Mutating a minibinder against a Paenibacillus PepSY domain-containing protein

The target is a PepSY domain-containing protein from Paenibacillus, possibly a single domain of it: MNHNQNEATANGSSDEVITKAKTTAVQYFKEKYNLDVEITKEEMMPSIVADKVNLEGYVVDHPEQTFKISVDFNTGETSNFVMNPELRKAIKGE

The starting binder is a 90-residue minibinder: SSIEKMIKTLKKRIIRLAKKSPKLLIKMIRSTIDYFLNQDENFNENEEDEDEEDYEADQELTEEQWNRLQRKLKRKVIKTLRRVLKILLQ

In silico complex, binder last:
């Protein structure tokens, strides 16, 4: 009973896992860069390969400033951060 | 390397799932291979990758560096999964 609910919660929690990953990424950009961002694409990696969600998005009010980032949903670690040129200029002043 | 760590984890997960449910493992292997092959019509699993230095986990990447890393990861994963599938189907 509880095992099946946990498995169903885990299966139904793909949405919860994705939501947590999106929250982690939004907080990352706010804390590190003081940027408000919106996530536009979420993709779970196959579970046999990794516990990661791949995210894409943009900076609020600056949709030309886009990024990709991965979040490990067990540890909350971010990785594979990609900035497009416009976002890189905004963050690094280039 | 980040890719080698992921491959090591993949192998551990394969072993664990093979003990629990070989039929489920076969299904997951097939779906994972299909997932990677369908992401990019131009992806060729048989192309050789150039040797590239590892990137640190917190390193900012260019789009091209990201694409190369993803192609390398996909090829290594698919190669591993096809070998396991061949063993399971013997």
């Amino acid at each position: 009973m509880n095992h099946n609910q946990n498995e169903a919660t885990a299966n139904g929690s793909s949405d919860e896992v994705i939501t947590k990953a999106k929250t982690t990424a939004v907080q990352y950009f706010k804390e590190k860069y003081n940027l408000d961002v919106e996530i536009t694409k979420e993709e779970m990696m196959p579970s046999i390969v990794a516990d990661k969600v791949n995210l894409e998005g943009y900076v609020v009010d600056h949709p030309e400033q886009t990024f990709k980032i991965s979040v490990d949903f067990n540890t909350g670690e971010t990785s594979n951060f990609v900035m497009n040129p416009e976002l890189r200029k905004a963050i690094k002043g280039e | 390397s980040s890719i080698e760590k992921m491959i090591k984890t993949l192998k551990k997960r394969i072993i664990r799932l093979a003990k629990k449910s070989p039929k489920l493992l076969i299904k997951m292997i097939r779906s994972t291979i299909d997932y990677f092959l369908n992401q990019d019509e131009n992806f060729n699993e048989n192309e050789e990758d150039e040797d590239e230095e590892d990137y640190e986990a917190d390193q900012e990447l260019t789009e091209e560096q990201w694409n190369r890393l993803q192609r390398k990861l996909k090829r290594k994963v698919i190669k591993t999964l096809r070998r396991v599938l061949k063993i399971l189907l013997q």

The site has two main parts. One runs from target Glu43, on a strand, into a loop that presents the nonpolar Met45, Pro46, Ile48 and Val49 alongside Ser47 and Asp51. All three binder helices contribute to covering it. The other comprises the target loop from Asn80 to Met83 and the nearby strand residue Lys68, and is met by a binder loop and the start of helix 3.

The structures here are models, so every effect on binding should be read as a prediction rather than a measurement. Each mutant is made from and compared with the template, the best design so far, which at first is the starting binder.

We begin with Arg13→His in binder helix 1. The arginine hydrogen-bonds to the backbone of target Ser47, lies against Ile48 and forms a salt bridge with Asp51. The mutant comes out behind in the prediction. Histidine still touches Ile48 and hydrogen-bonds to the backbone of both Ser47 and Ile48, but the salt bridge is gone. A shorter, mostly neutral side chain is probably a poor partner for Asp51.

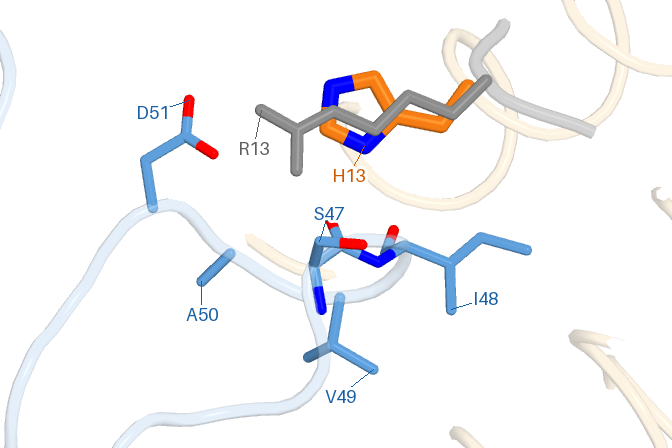
Arg13→His, with the old side chain in gray, the new one in orange and target residues Ser47 to Asp51 in blue. The close-ups each come from a single predicted structure, whose polar contacts are dashed; some don't hold up in repeat predictions, and the text doesn't count them.

Glu63→Gly changes a residue early in binder helix 3 that pairs with target Lys68. It is predicted to diminish binding. Glycine makes no lasting contact, and binder Leu61 loses its backbone hydrogen bond to target Phe81. New contacts appear, from binder Tyr35 to the target Met44 backbone and from binder Glu60 to target Arg88, but they apparently do not compensate. Besides removing a charge pair, glycine may loosen the helix and the loop before it.

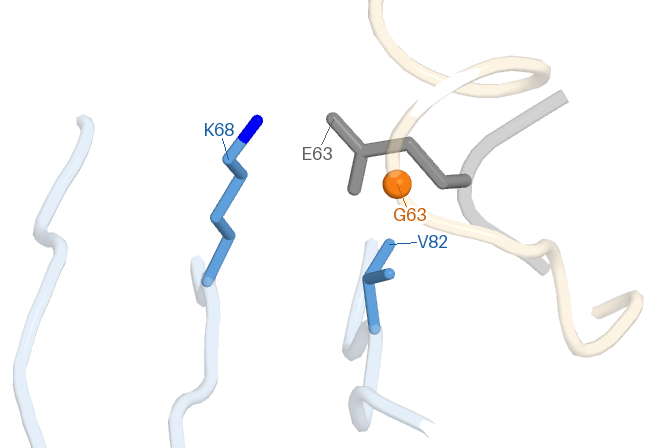
Glu63→Gly, with target Lys68 and Val82.

Gln59→Gly falls in the binder loop, where the glutamine only grazes target Phe81. The mutation is predicted to be harmless, but offers no gain and is not kept. Glycine brushes target Asn80 and Phe81, and the old side chain seems to have contributed little.

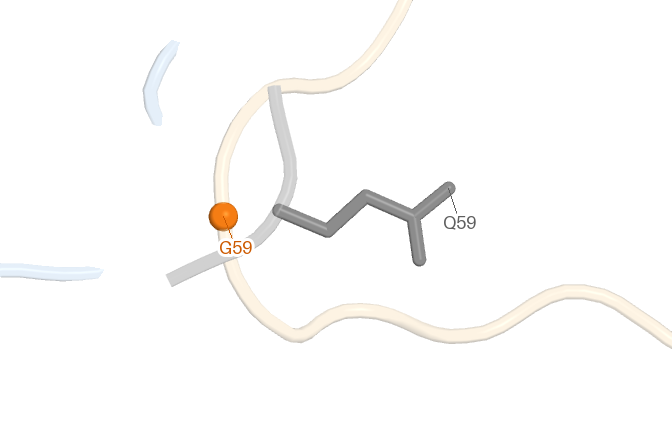
Gln59→Gly, with no target residue near enough to be drawn.

In the same loop, Ala57→Glu replaces a residue in marginal contact with target Thr78, Ser79 and Asn80. This mutant comes out level in the prediction, and the template stands. The glutamate merely skims Asn80, so its charge appears to find no partner.

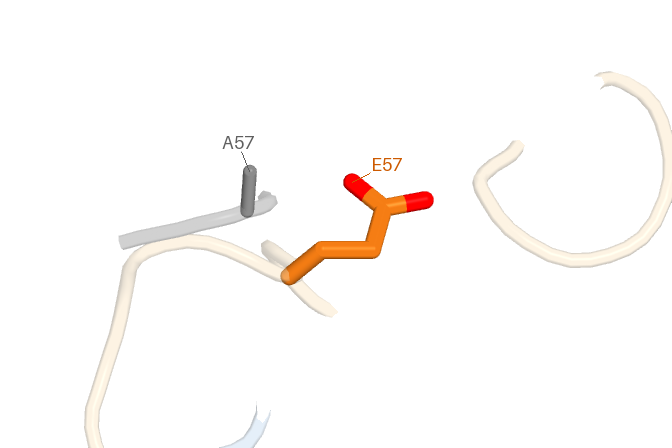
Ala57→Glu, with no target residue within drawing range.

Arg13→Ile puts a branched hydrocarbon in place of the binder arginine that engages target Ser47, Ile48 and Asp51. It is predicted to destabilize the complex severely. The binder can no longer be placed reliably, so there are no new contacts to read. Isoleucine can supply neither a side-chain hydrogen bond nor a salt bridge, which is a plausible cause.

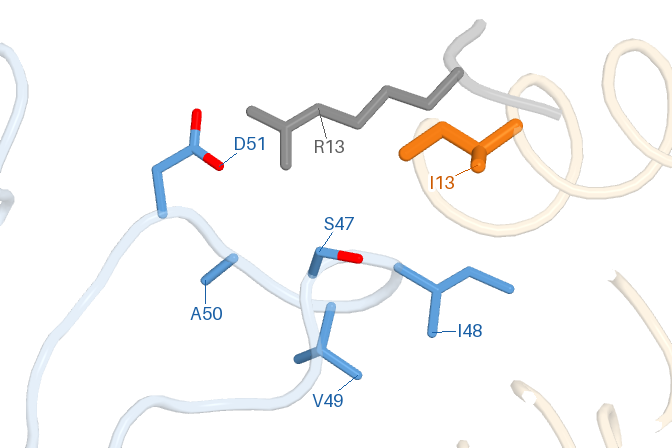
Arg13→Ile, beside the target loop from Ser47 to Asp51.

In binder helix 2, Gln39→Tyr alters a residue that hydrogen-bonds to target Glu43. The change is expected to reduce affinity. Tyrosine rests against Glu43 without making the bond, suggesting that this carboxylate is better served by a well-placed donor than by a ring.

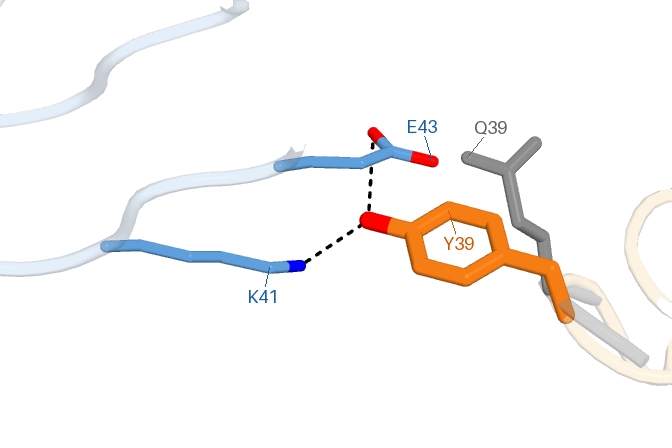
Gln39→Tyr, with the old binder laid onto the new pose and target Lys41 and Glu43 shown.

Arg13→Leu tries a differently shaped hydrocarbon where the binder arginine meets target Ser47, Ile48 and Asp51. The mutant comes out far behind in the prediction. As with isoleucine, no trustworthy bound arrangement emerges. Leucine is comfortable in helices, so the trouble probably lies in the missing polar interactions more than in helix stability.

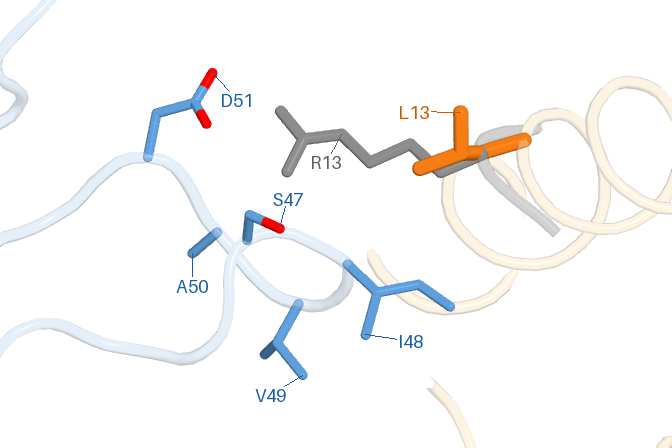
Arg13→Leu, with target residues including Ser47, Ile48 and Asp51.

Arg13→Gln substitutes a neutral amide for the group that bonds to target Ser47 and Asp51. It is predicted to be harmful, though less so than the hydrocarbons. Glutamine makes neither bond and scarcely reaches target Ile48, and binder Ile14 loses its hold on that residue too. Polarity alone seems insufficient without arginine's length and charge.

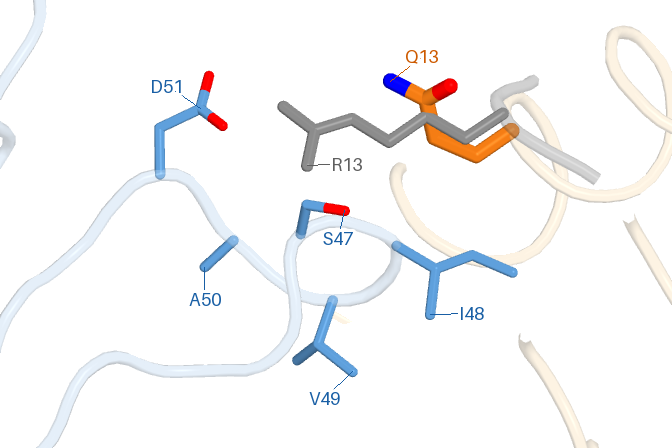
Arg13→Gln, shown against target residues Ser47 to Asp51.

Arg13→Tyr offers a ring and a hydroxyl in exchange for the arginine's contacts with target Ser47, Ile48 and Asp51. This is expected to reduce affinity sharply. The modelled complex is too uncertain to interpret, but a rigid, uncharged ring presumably cannot reproduce arginine's bonding geometry, even with a donor at its tip.

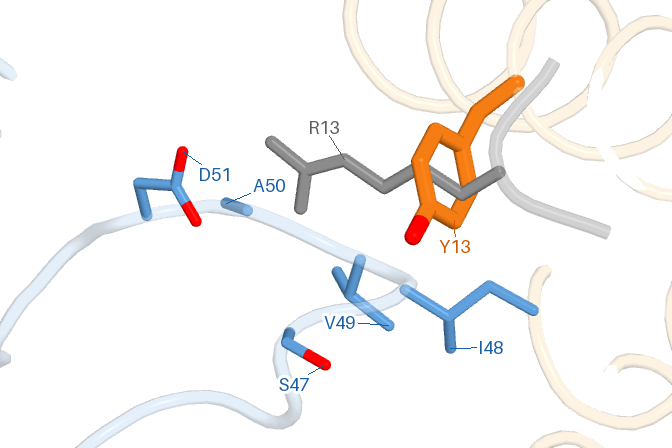
Arg13→Tyr, with the target segment from Ser47 to Asp51.

Next door in binder helix 1, Ile14→His changes a side chain that sits against target Ile48. The mutation is predicted to diminish binding greatly, and it leaves the binder's position on the target unresolved. A polar ring may disturb both this nonpolar contact and the packing of the binder's own helices, though there are no contacts to confirm either.

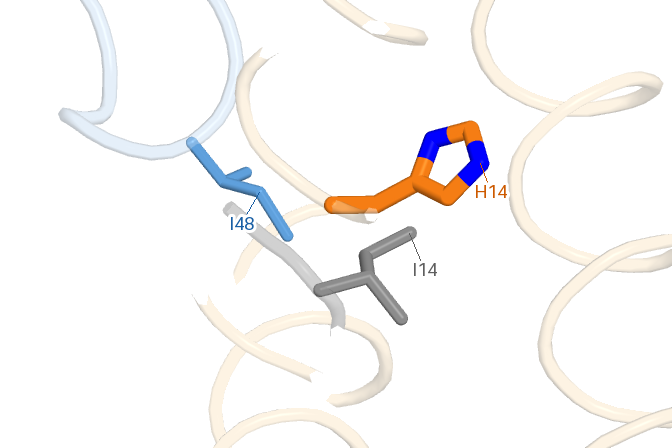
Ile14→His, with target Ile48.

Lys8→Arg exchanges one basic residue for another at a helix 1 position with no persistent target contact. The predicted effect is neutral, and the lysine stays. Arginine does not engage the target either, which probably accounts for the result.

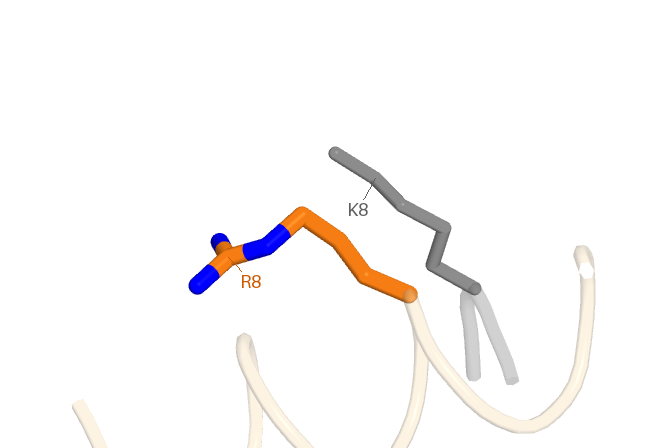
Lys8→Arg, with no target residue close enough to show.

Trp66→Tyr changes the aromatic residue in binder helix 3 that lies against target Lys68 and Val82. It is predicted to boost binding, and this mutant becomes the template. Tyrosine keeps both contacts and adds target Asn80, although elsewhere binder Ile14 slips away from target Ile48. The smaller ring with its polar tip may fit this partly polar surface better than tryptophan does.

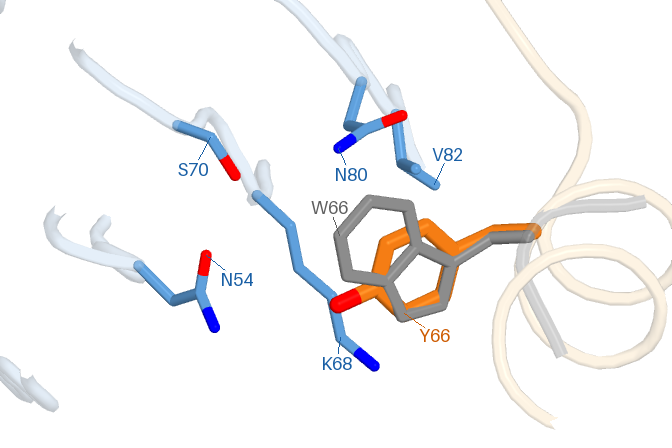
Trp66→Tyr, among target Asn54, Lys68, Ser70, Asn80 and Val82.

With Tyr66 now in place, Leu61→Ile alters a binder loop residue that touches target Asn80 and shares a backbone hydrogen bond with Phe81. Affinity is expected to stay about the same, so leucine is retained. Isoleucine preserves the hydrogen bond and leans on target Val82 instead of Asn80. The main chain may matter more here than the exact side-chain shape.

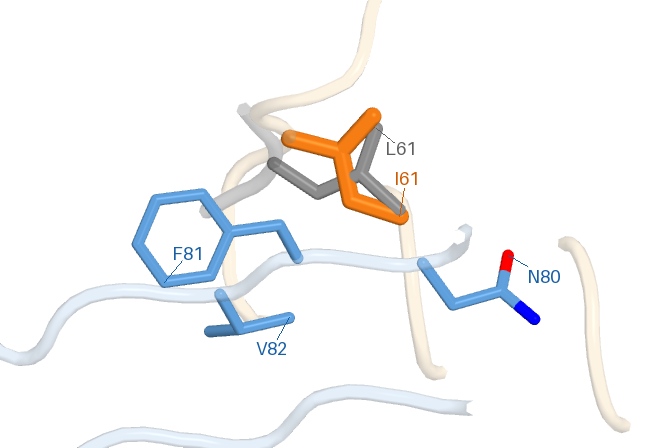
Leu61→Ile, with target Asn80, Phe81 and Val82.

Lys5→Arg, in binder helix 1, replaces a lysine that has no regular partner on the target. The mutant draws level with the template in the prediction and is not adopted. Arginine finds no partner either, and with the charge conserved there is presumably little for the target to sense.

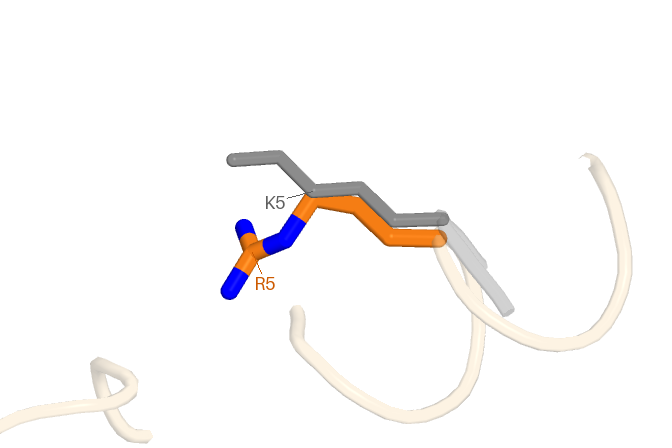
Lys5→Arg, with no target residue near enough to appear.

Leu10→Ala shortens a helix 1 side chain that presses on target Ile48. It is predicted to destabilize the complex. Alanine still contacts Ile48 and also meets target Val49, so the contacts alone do not explain the loss. A methyl group may simply bury less nonpolar surface than leucine does.

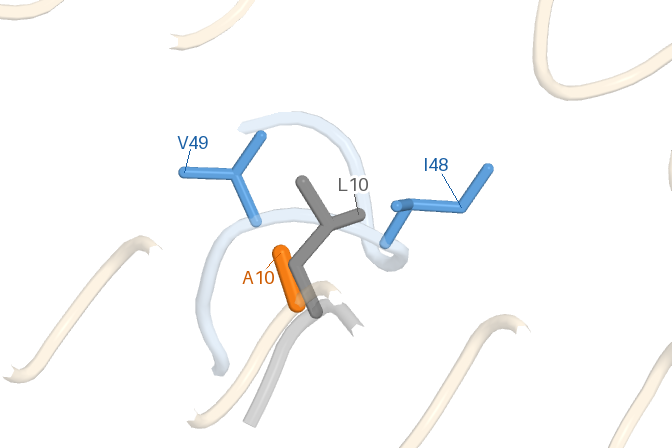
Leu10→Ala, with target Ile48 and Val49.

Leu73→Tyr enlarges a residue in binder helix 3 that only just reaches target Met45. The mutant comes out behind in the prediction. Tyrosine settles against target Val49, binder Arg13 gains target Ala50, and binder Ile14 regains target Ile48. In exchange, binder Phe36 and Val77 lose target Pro46 and Val49 respectively, and the salt bridge from binder Glu63 to target Lys68 breaks. The bulkier ring seems to win its place by displacing established contacts.

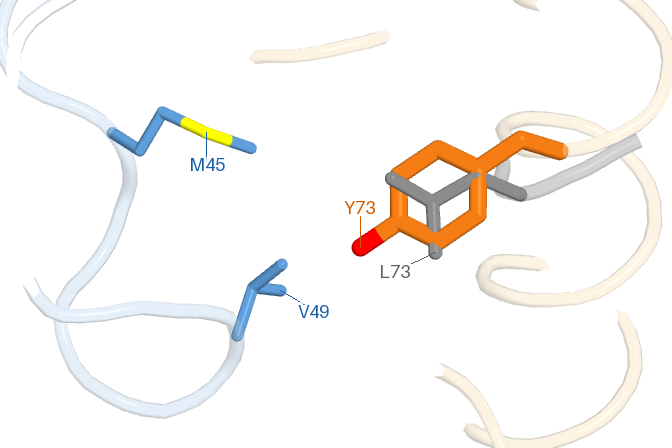
Leu73→Tyr, with target Met45 and Val49.

Near the binder's N terminus, Ser2→Gln lengthens a residue that makes no sustained contact with the target. It is predicted to leave binding much as it was, and is not carried forward. Glutamine does hydrogen-bond to target Asn80, but a bond at the edge of an interface may be worth little more than the bonds to water it replaces.

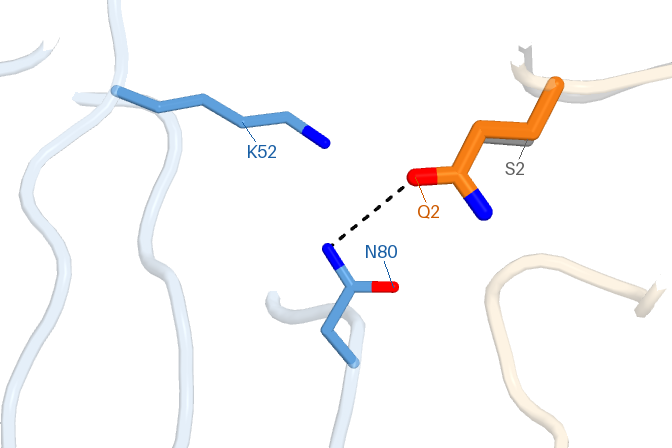
Ser2→Gln, with target Lys52 and Asn80.

Arg13→Glu reverses the charge of the binder residue that contacts target Ser47, Ile48 and Asp51. The mutation is predicted to be harmful. Glutamate retains only a glancing contact with Ile48, and binder Val77 parts from target Val49. Repulsion from Asp51 may contribute, yet glutamate, like histidine and glutamine, fares less badly than isoleucine, leucine or tyrosine. The position seems to favor arginine's specific bonds and, failing those, a polar side chain over a largely hydrophobic one.

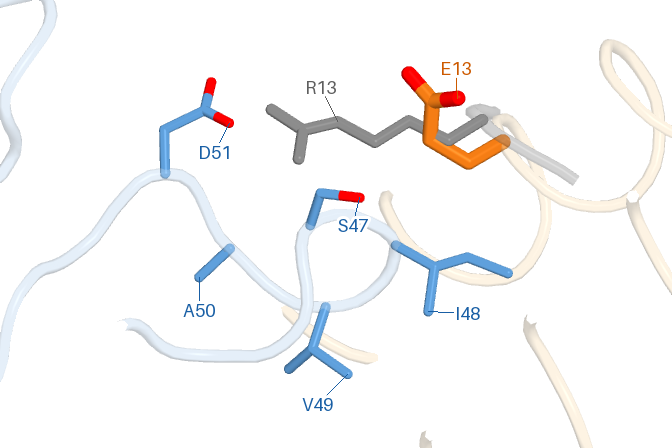
Arg13→Glu, alongside target residues Ser47 to Asp51.

Glu60→Val changes a binder loop residue that, in the current template, lies against target Phe81 and Met83 and forms a salt bridge with Lys92. It is expected to enhance affinity, and the mutant becomes the template. Valine gives up the salt bridge but keeps both nonpolar contacts. Binder Leu61 gains a backbone hydrogen bond with target Met83, and binder Ile14 returns to target Ile48. Valine favors an extended backbone, so it may align the loop for strand-like pairing while also suiting its hydrophobic neighbors.

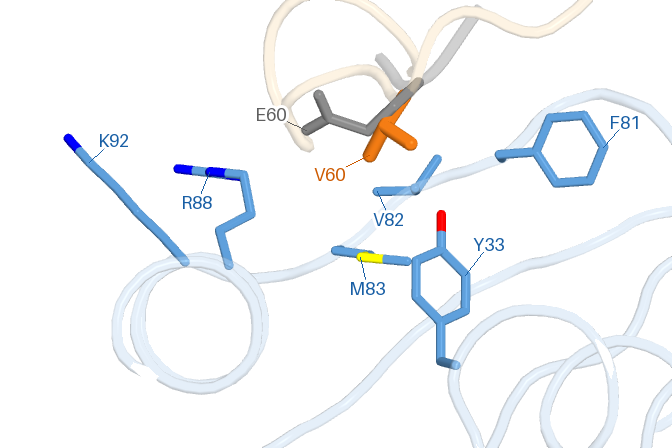
Glu60→Val, with target Tyr33, Phe81, Val82, Met83, Arg88 and Lys92.

The best design overall carries Trp66→Tyr and Glu60→Val. It comes out far ahead of the starting binder in the prediction, and its interface is modelled with confidence.

Its sequence is: SSIEKMIKTLKKRIIRLAKKSPKLLIKMIRSTIDYFLNQDENFNENEEDEDEEDYEADQVLTEEQYNRLQRKLKRKVIKTLRRVLKILLQ

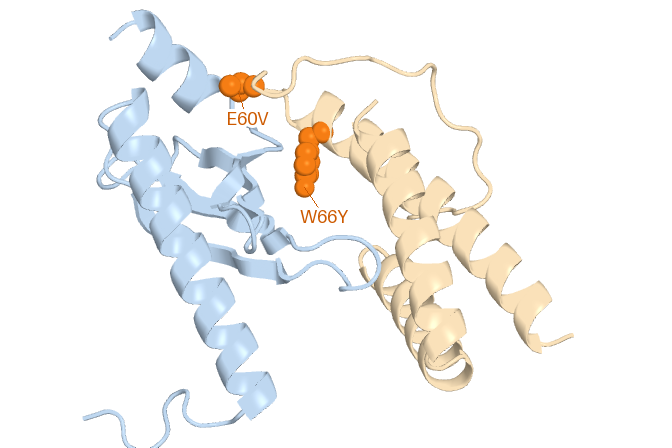
The whole final complex, with the target in pale blue, the binder in pale orange and the changed side chains, Val60 and Tyr66, as orange spheres.

At the target loop around Ile48, the predictions favor a nonpolar cradle with specific polar contacts at its edges. Binder Leu10, Ile14, Thr32, Tyr35, Phe36 and Val77 cover target Pro46, Ile48 and Val49. Only the first two were mutated, and both do better with their original large aliphatic side chains. Binder position 13 prefers arginine to every alternative tried, probably because it reaches both the target Ser47 backbone and Asp51. Target Glu43 appears best matched by hydrogen-bond donors, with tyrosine at binder position 35 and glutamine rather than tyrosine at 39.

Along target Asn80 to Met83, the predictions favor a small branched hydrophobic residue, valine, at binder position 60, backbone pairing through position 61, and tyrosine over tryptophan at 66, with glutamate at 63 to meet target Lys68. They argue against replacing binder Arg13, above all with a hydrophobic residue, and against a polar ring at 14, a shortened side chain at 10, glycine at 63 or a bulky ring at 73. The mutations tried at peripheral binder positions 2, 5, 8, 57 and 59 make little predicted difference, even when one adds a hydrogen bond.